The target is a helix-turn-helix conjugative transposon-like domain-containing protein from unclassified Bacillota, possibly just one domain of it: MKIAYETICNAVKGNPEAMEEILAAYQPYISTIAAIRPPDANGSRRSRLDHDAAQVLRKKLIEEIPKWKEICK

The starting design is a helical minibinder of 85 residues: GLKFTADPDEFLKAARKEVKDKELVANLALLYAFMRAFIESLGLDPYDEDSKESKAFDKFFAEAVKKKDPDEMDKAFEKGLKKLQ

Folding the sequences together gives this model.
Amino acid sequence: MKIAYETICNAVKGNPEAMEEILAAYQPYISTIAAIRPPDANGSRRSRLDHDAAQVLRKKLIEEIPKWKEICK
Amino acid sequence: GLKFTADPDEFLKAARKEVKDKELVANLALLYAFMRAFIESLGLDPYDEDSKESKAFDKFFAEAVKKKDPDEMDKAFEKGLKKLQ
């Protein structure tokens, strides 16, 4: 997966739309981490543990990306 | 070389010596940022150089940088995620 340089730069500078673009692109990775499911789970329900882990990860990613301002220099 | 425990400035300095395409460097930095966010989301220390996670990511990122190929970067990233589960 490849994200445009300008999108990454805008996100590290605090642009919320660019940040959401990165989060959307990384959602498959977030979902993979939260993919621990009961053997008989249907596709319409998620466990609370998976949801909590996904939300913490999203928060940490939002906090980490702005540390990378030197990308744009 | 590249160390998973390096701060962002150190990582970028090292990566730019190996990769001249600024977009590939930026995408590698995003993968790095995600892996740190993941480790922190587990309550673990991303700066622990002795952890198996840190050592696995050092290897995967070093290989991804040398190949300079977005698909190999994604493969190294997915391997790193599996090691952390």
């Amino acid at each position: 997966m490849k994200i445009a340089y300008e999108t990454i730069c805008n996100a590290v500078k605090g642009n919320p739309e660019a940040m959401e673009e990165i989060l959307a692109a990384y959602q498959p990775y977030i979902s993979t981490i939260a993919a621990i499911r009961p053997p008989d789970a249907n596709g319409s329900r998620r466990s609370r543990l998976d949801h909590d882990a996904a939300q913490v990860l999203r928060k940490k990613l939002i906090e980490e990306i702005p540390k990378w301002k030197e990308i744009c220099k | 070389g590249l160390k998973f425990t390096a701060d962002p400035d150190e990582f970028l300095k090292a990566a730019r010596k190996e990769v001249k395409d600024k977009e590939l460097v930026a995408n590698l930095a995003l993968l790095y940022a995600f892996m740190r966010a993941f480790i922190e989301s587990l309550g673990l220390d991303p700066y622990d150089e002795d952890s198996k996670e840190s050592k696995a990511f050092d290897k995967f990122f070093a290989e991804a940088v040398k190949k300079k190929d977005p698909d190999e970067m994604d493969k190294a990233f997915e391997k790193g995620l599996k090691k952390l589960q």

The site is a largely nonpolar face of the target, including Ile8, Ile22, Tyr26, Tyr29, Ile30, Ile33, Leu57, Leu61, Ile65, Trp68 and Ile71. Charged residues such as Lys2, Lys60, Glu64, Lys67 and Glu70 lie alongside. The binder's second helix covers much of this face, supported by its first and fourth.

None of these binders has been made or tested, and all structures and outcomes are computed predictions. Each step applies substitutions to the baseline, the best binder so far.

## Step 1: Positions 8, 34 and 37

Binder Pro8 rests on target Lys67 and Trp68, Phe34 fills a nonpolar patch around target Tyr26 and Leu61, and Ala37 meets target Lys60 and Leu61. What do P8R, F34M and A37V do together?

The design ranks higher and becomes the baseline. Arg8 forms a salt bridge with target Glu64, which Val37 also reaches. Met34 touches fewer residues than phenylalanine did, but binder Phe38 gains target Tyr29, Ile30 and Leu57. Charge pairing and repacking may both help, though no single substitution can be credited.

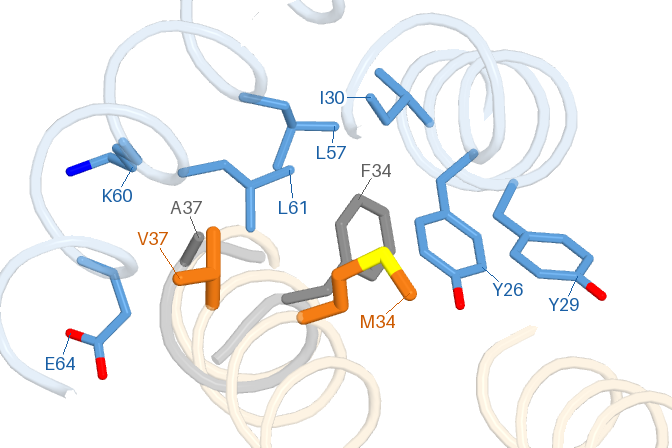
F34M and A37V near target Tyr26, Lys60, Leu61 and Glu64, with old side chains gray, new ones orange and target residues blue. Only one of the repeated predictions is pictured each time, with dashes for its possible hydrogen bonds; the text goes by what most predictions agree on, which may be fewer bonds.

## Step 2: Position 32

Binder Tyr32 lies against target Trp68. How does Y32H fare?

The modelled interface improves, and His32 joins the baseline. It still touches Trp68, while binder Leu30 gains target Ile3 and the Leu31 backbone regains a hydrogen bond to target Tyr26 lost in step 1. The smaller ring may let the helix settle more comfortably.

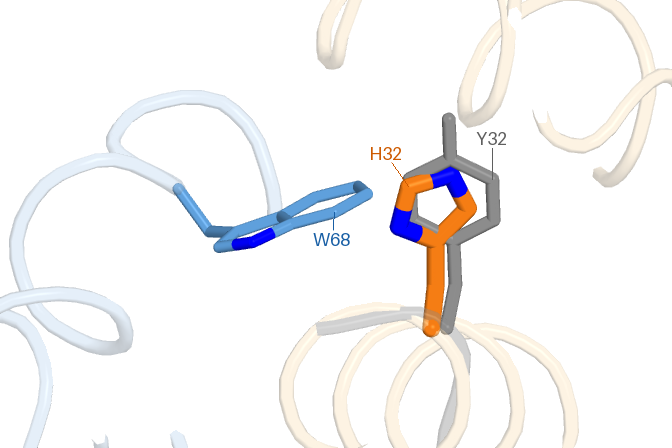
Y32H beside target Trp68.

## Step 3: Positions 32, 36 and 70

Binder His32 touches target Trp68, Arg36 pairs with target Glu64, and Pro70 meets target Lys2. What follows from H32Y, R36Y and P70A?

The predicted effect is negative. All three keep their partners, but neutral Tyr36 cannot form the salt bridge. That loss and the reversal of step 2 are both plausible causes.

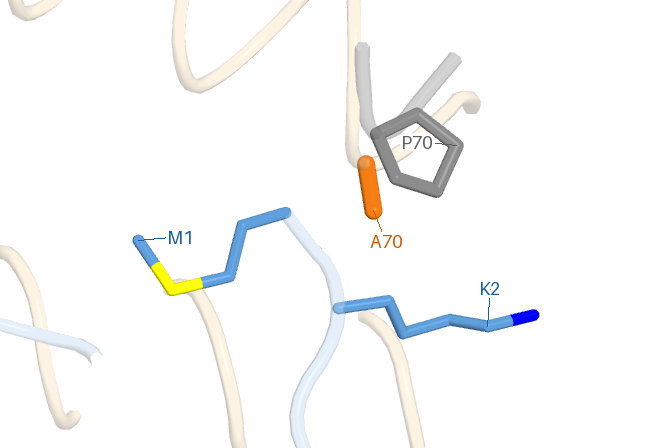
P70A near target Met1 and Lys2.

## Step 4: Position 22

Binder Lys22 leans on target Tyr5. Where does K22P rank?

Lower than the baseline. Pro22 still touches Tyr5, so the contacts offer little explanation. Proline's constrained backbone may be unwelcome here.

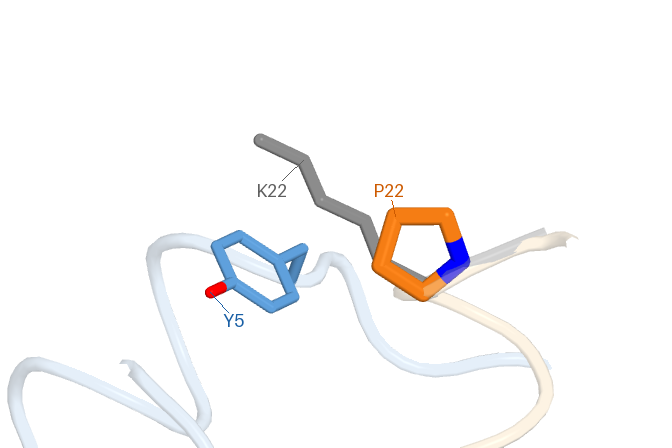
K22P beside target Tyr5.

## Step 5: Positions 36, 41 and 70

Binder Ser41 only grazes target Ile33 and Leu57, while Arg36 pairs with target Glu64 and Pro70 touches target Lys2. What happens with R36Y, S41F and P70A?

The modelled interface deteriorates. Phe41 spreads across target Ile33, Arg37, Ala53, Val56 and Leu57, and Ala70 keeps its contact, but Tyr36 hardly reaches Glu64. The missing salt bridge may again contribute.

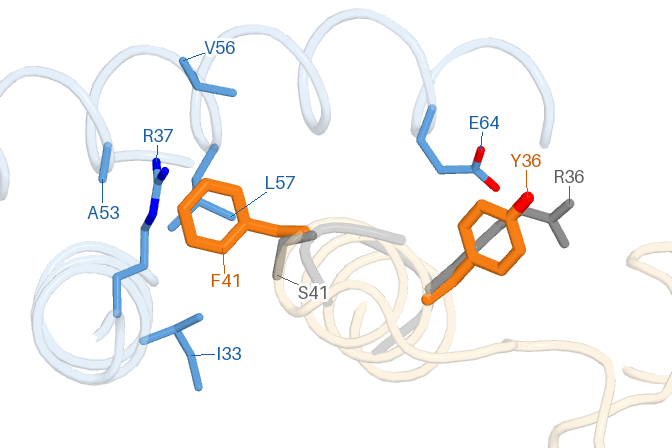
S41F and R36Y with target Ile33, Arg37, Val56, Leu57 and Glu64.

## Step 6: Position 38

Binder Phe38 sits against target Ile33. What is the effect of F38Q?

The design ranks lower. Gln38 keeps the contact, but a polar amide is probably a poorer partner for isoleucine than a nonpolar ring is.

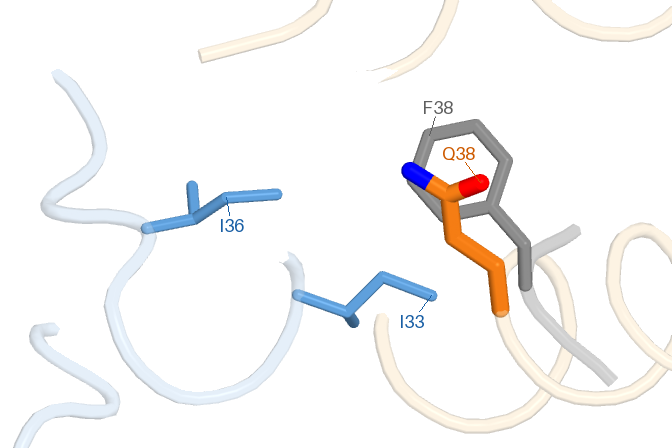
F38Q near target Ile33 and Ile36.

## Step 7: Position 41

Binder Ser41 lies just within reach of target Ile33 and Leu57. How does S41F do alone?

Its predicted effect is negative, even with Arg36 intact. Phe41 covers target Ile33, Ala53, Val56 and Leu57, while binder Glu78 loses target Tyr29. The bulky ring may shift the binder, so extra contact need not mean a better fit.

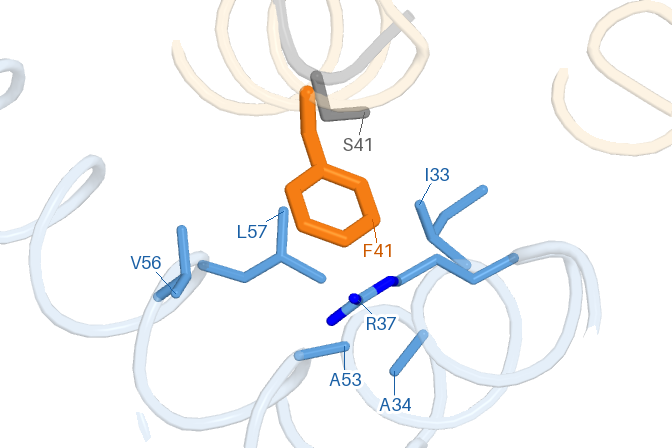
S41F among target Ile33, Ala53, Val56 and Leu57.

## Step 8: Position 34

Binder Met34 now nestles among target Tyr26, Tyr29, Ile30 and Ile33. What does M34L change?

The modelled interface deteriorates. Leu34 misses Ile30, and the backbone of binder Leu31 loses its hydrogen bond to target Tyr26. Both side chains are nonpolar, but unbranched, flexible methionine may follow this surface better.

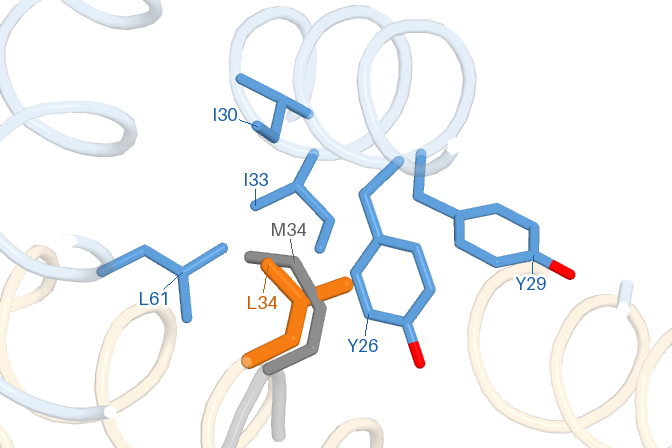
M34L among target Tyr26, Tyr29, Ile30 and Ile33.

## Step 9: Position 29

Binder Ala29 tucks against target Trp68 and Ile71. What comes of A29D?

The design ranks far lower. Asp29 keeps only Ile71, and binder Arg8 loses its salt bridge to target Glu64. Burying a carboxylate among nonpolar groups strips away its water without offering a partner, which likely explains the drop.

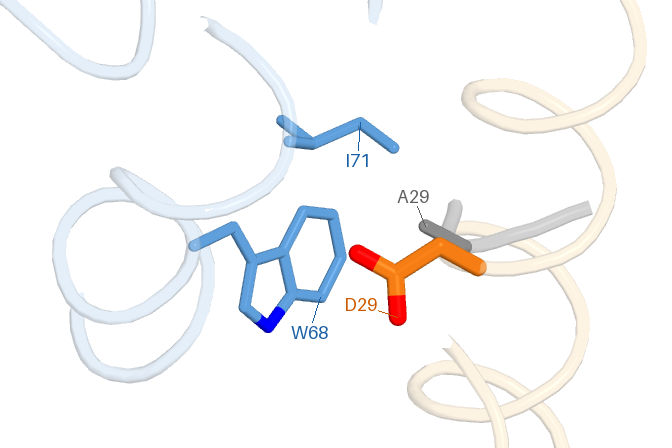
A29D beside target Trp68 and Ile71.

## Step 10: Positions 11, 31 and 78

Binder Phe11 touches target Trp68, Leu31 contacts target Tyr26 and Tyr29, and Glu78 also meets Tyr29. How do F11P, L31F and E78G fare?

The predicted effect is strongly negative. Neither Pro11 nor Gly78 holds a lasting contact, and Phe31 merely brushes Tyr26, without the backbone hydrogen bond. Proline and glycine also tend to destabilize helices, so folding may suffer along with packing.

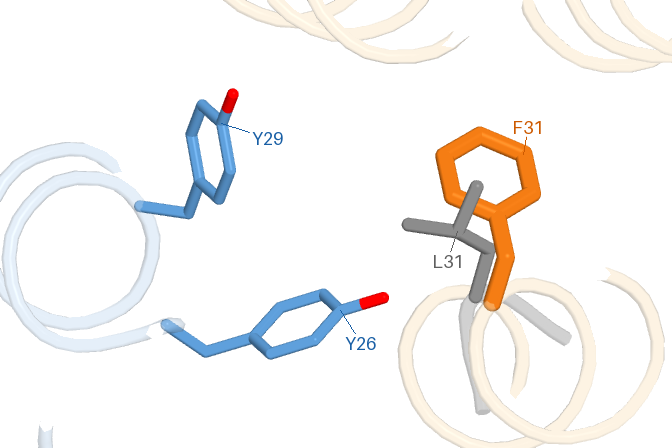
L31F near target Tyr26 and Tyr29.

## Step 11: Positions 8, 34 and 37

Binder Arg8 pairs with target Glu64, Met34 sits by target Tyr26 and Ile30, and Val37 spans target Leu57, Lys60, Leu61 and Glu64. What happens with R8Q, M34N and V37T?

The modelled interface deteriorates sharply. Gln8 offers Glu64 a hydrogen bond in place of the salt bridge, Asn34 touches only target Tyr26 and Leu61, and Thr37 loses Leu57 and Glu64. The two new polar groups in the second helix probably suit this greasy surface poorly.

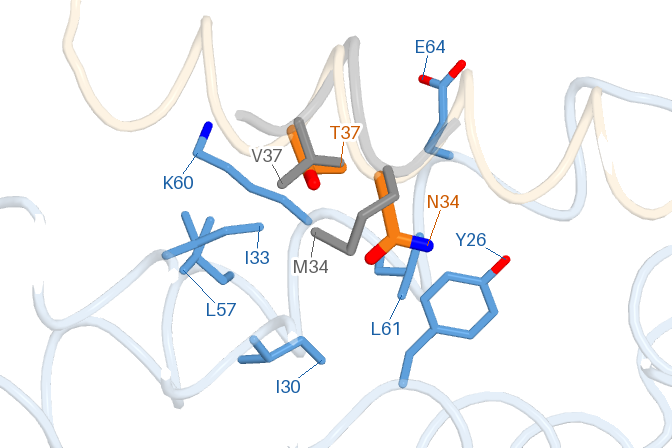
V37T and M34N near target Tyr26, Ile30, Leu57 and Leu61.

## Step 12: Positions 23, 30 and 85

Binder Glu23 forms a salt bridge with target Lys2, Leu30 sits among target Ile3, Ile8, Ile22, Tyr26 and Ile65, and Gln85 hydrogen-bonds to the target backbone at Thr32 and Ile33. Where do E23R, L30F and Q85F leave the design?

Far below the baseline. Arg23 retains only target Tyr5, and Phe85 loses the hydrogen bonds. Phe30 gives up Ile3 and reaches target Trp68 and Ile71, while binder Phe11 and Leu12 lose Trp68. Both crowding and the charge reversal could be responsible.

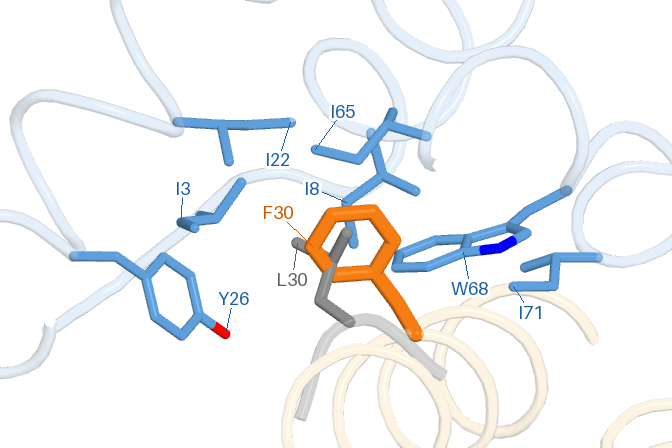
L30F among target Ile3, Ile8, Ile22, Tyr26, Ile65 and Trp68.

## Step 13: Positions 8, 33 and 70

Binder Arg8 contacts target Glu64, Lys67 and Trp68, Ala33 lightly touches target Leu61, Glu64 and Trp68, and Pro70 meets target Lys2. What do R8P, A33S and P70A bring?

The design ranks much lower. Ser33 gains a hydrogen bond to Trp68 and Ala70 stays on Lys2, but Pro8 keeps only Trp68. The new bond may not repay the lost salt bridge and the added polarity.

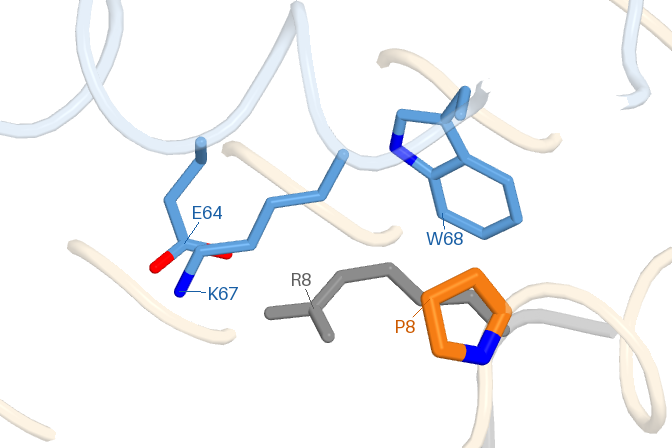
R8P near target Glu64, Lys67 and Trp68.

## Step 14: Positions 12, 30 and 33

Binder Leu12 covers target Trp68, Glu70 and Ile71, Leu30 fills its nonpolar pocket, and Ala33 skims target Leu61, Glu64 and Trp68. What results from L12M, L30H and A33F?

A large negative effect is predicted. Met12 keeps only Ile71. His30 hydrogen-bonds to target Tyr26 but abandons the pocket's isoleucines, while Phe33 presses on target Lys60, Leu61 and Glu64. Binder Arg8 and Phe11 lose Trp68, suggesting that the first helix is displaced.

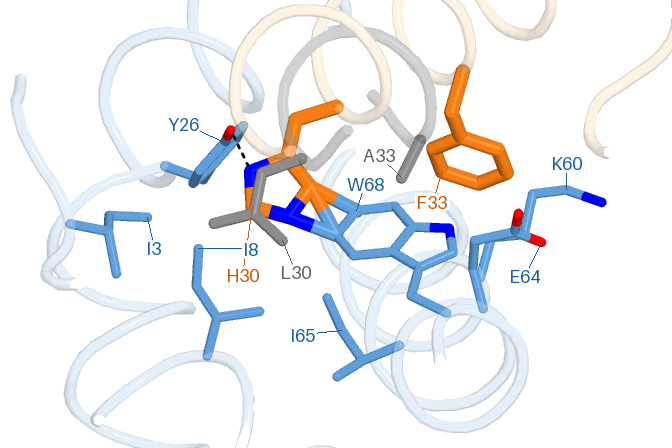
L30H and A33F with target Ile8, Tyr26, Lys60, Glu64 and Trp68.

## Step 15: Positions 22, 31 and 74

Binder Lys22 touches target Tyr5, Leu31 lies on target Tyr26 and Tyr29, and Asp74 hydrogen-bonds to Tyr29. How do K22S, L31F and D74Y compare with the baseline?

They rank lower. Ser22 keeps Tyr5, and Tyr74 hydrogen-bonds to Tyr26 instead of Tyr29. Phe31 again loses its backbone hydrogen bond and most of its packing, hinting that the ring fits poorly.

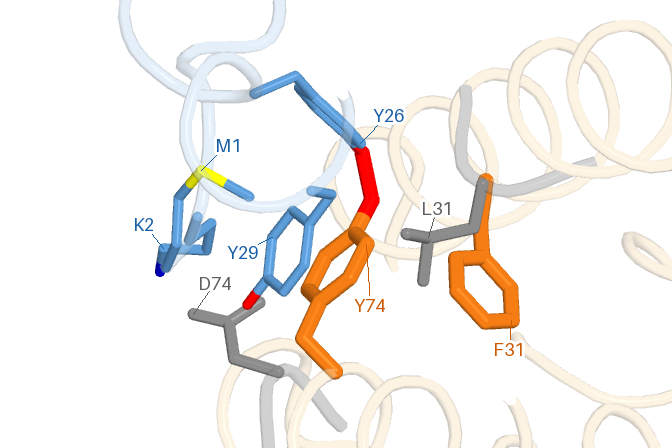
D74Y and L31F near target Met1, Tyr26 and Tyr29.

## Step 16: Positions 12, 23 and 34

Binder Leu12 rests on target Trp68, Glu70 and Ile71, Glu23 pairs with target Lys2, and Met34 occupies the patch by target Ile30. What follows from L12V, E23V and M34R?

The modelled interface deteriorates greatly. Val12 retains its partners, but Val23 loses the salt bridge and Arg34 touches only target Tyr26. Binder Asn27 also loses its hydrogen bond to the backbone of target Ile3. A charge in the nonpolar patch and a looser grip on the target's N-terminus are both likely costs.

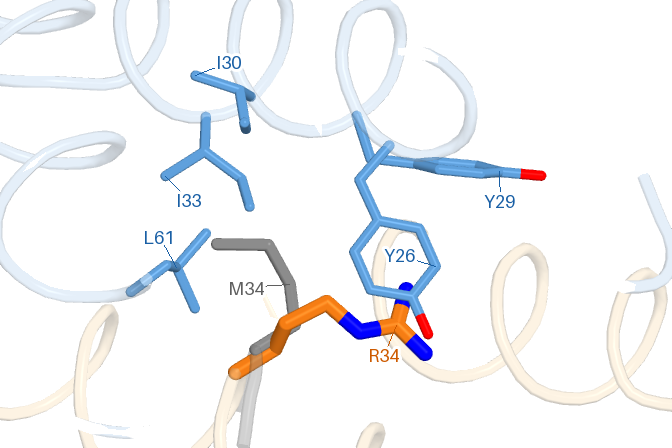
M34R near target Tyr26, Tyr29, Ile30 and Ile33.

## Step 17: Positions 27, 31 and 77

Binder Asn27 hydrogen-bonds to the backbone of target Ile3, Leu31 contacts target Tyr26 and Tyr29, and Phe77 also meets Tyr29. What is predicted for N27V, L31M and F77L?

A strongly negative effect. Leu77 keeps Tyr29, but Met31 scarcely reaches Tyr26, and Val27 has no side-chain group for hydrogen bonding. Binder Glu23 also loses target Lys2, so the N-terminal contacts may depend on one another.

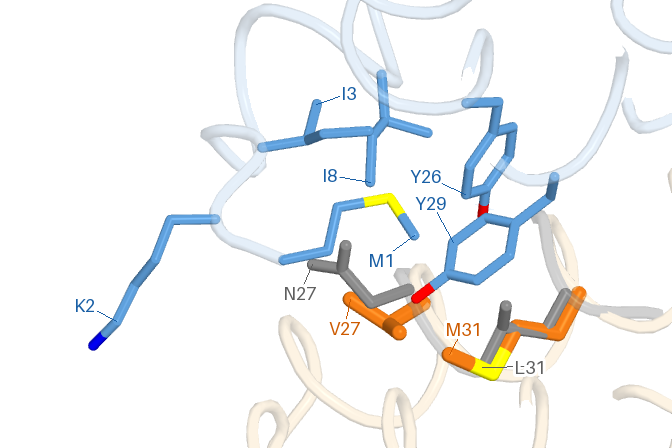
N27V and L31M near target Lys2, Ile3, Ile8 and Tyr26.

## Step 18: Positions 16, 23 and 30

Binder Arg16 hydrogen-bonds to the target backbone at Glu70 and Ile71, Glu23 pairs with target Lys2, and Leu30 sits among the target's isoleucines. How do R16M, E23D and L30R fare?

The design ranks far lower. Met16 keeps its neighbors without the hydrogen bonds, and the shorter Asp23 loses the salt bridge. Arg30 leaves the isoleucines and bonds to the backbone of target Met1, probably leaving the pocket poorly filled.

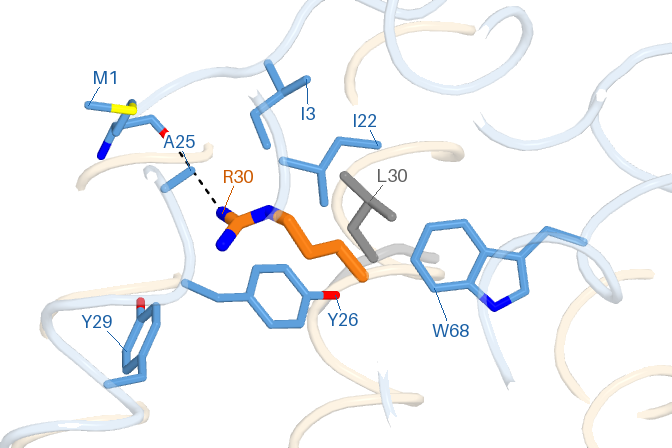
L30R with target Met1, Ile3, Ile22, Tyr26 and Trp68.

## What the predictions favor

The best design comes from step 2 and carries P8R, Y32H, F34M and A37V. It ranks far higher than the start, with a confidently predicted interface: GLKFTADRDEFLKAARKEVKDKELVANLALLHAMMRVFIESLGLDPYDEDSKESKAFDKFFAEAVKKKDPDEMDKAFEKGLKKLQ

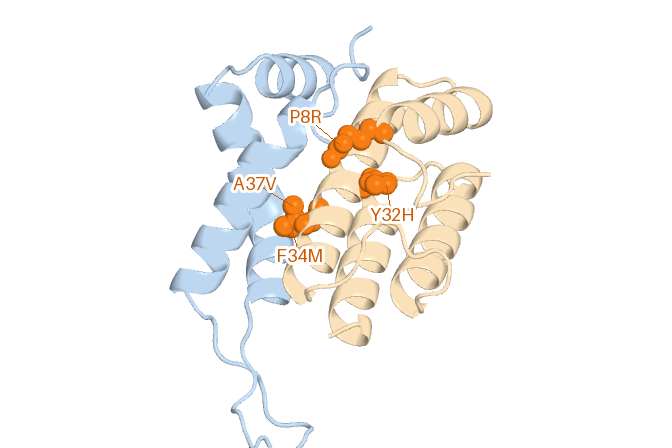
The final complex, with the target pale blue, the binder pale orange and side chains that differ from the start as orange spheres.

The predictions favor a nonpolar center on the binder's second helix: small Ala29 against target Trp68 and Ile71, Leu30 in the isoleucine pocket, Leu31 and flexible Met34 by target Tyr26 and Tyr29, Val37 by target Leu61, and Phe38 on target Ile33. Beside target Trp68, histidine is preferred to tyrosine at binder position 32, and binder Phe11 and Leu12 add nonpolar cover.

Around this center, the favored design places polar side chains where they have partners. Binder Arg8 and Arg36 pair with target Glu64, and binder Glu23 with target Lys2. Binder Arg16, Asn27 and Gln85 hydrogen-bond to the target backbone. These positions change only in combinations, so their individual worth is uncertain.

Single substitutions argue against a charge at binder position 29, a polar amide at 38, leucine at 34, proline at 22 and a bulky ring at 41. Combined ones also caution against polar or charged residues at 30 and 34, aromatic rings at 30, 31 and 33, and giving up the surrounding salt bridges.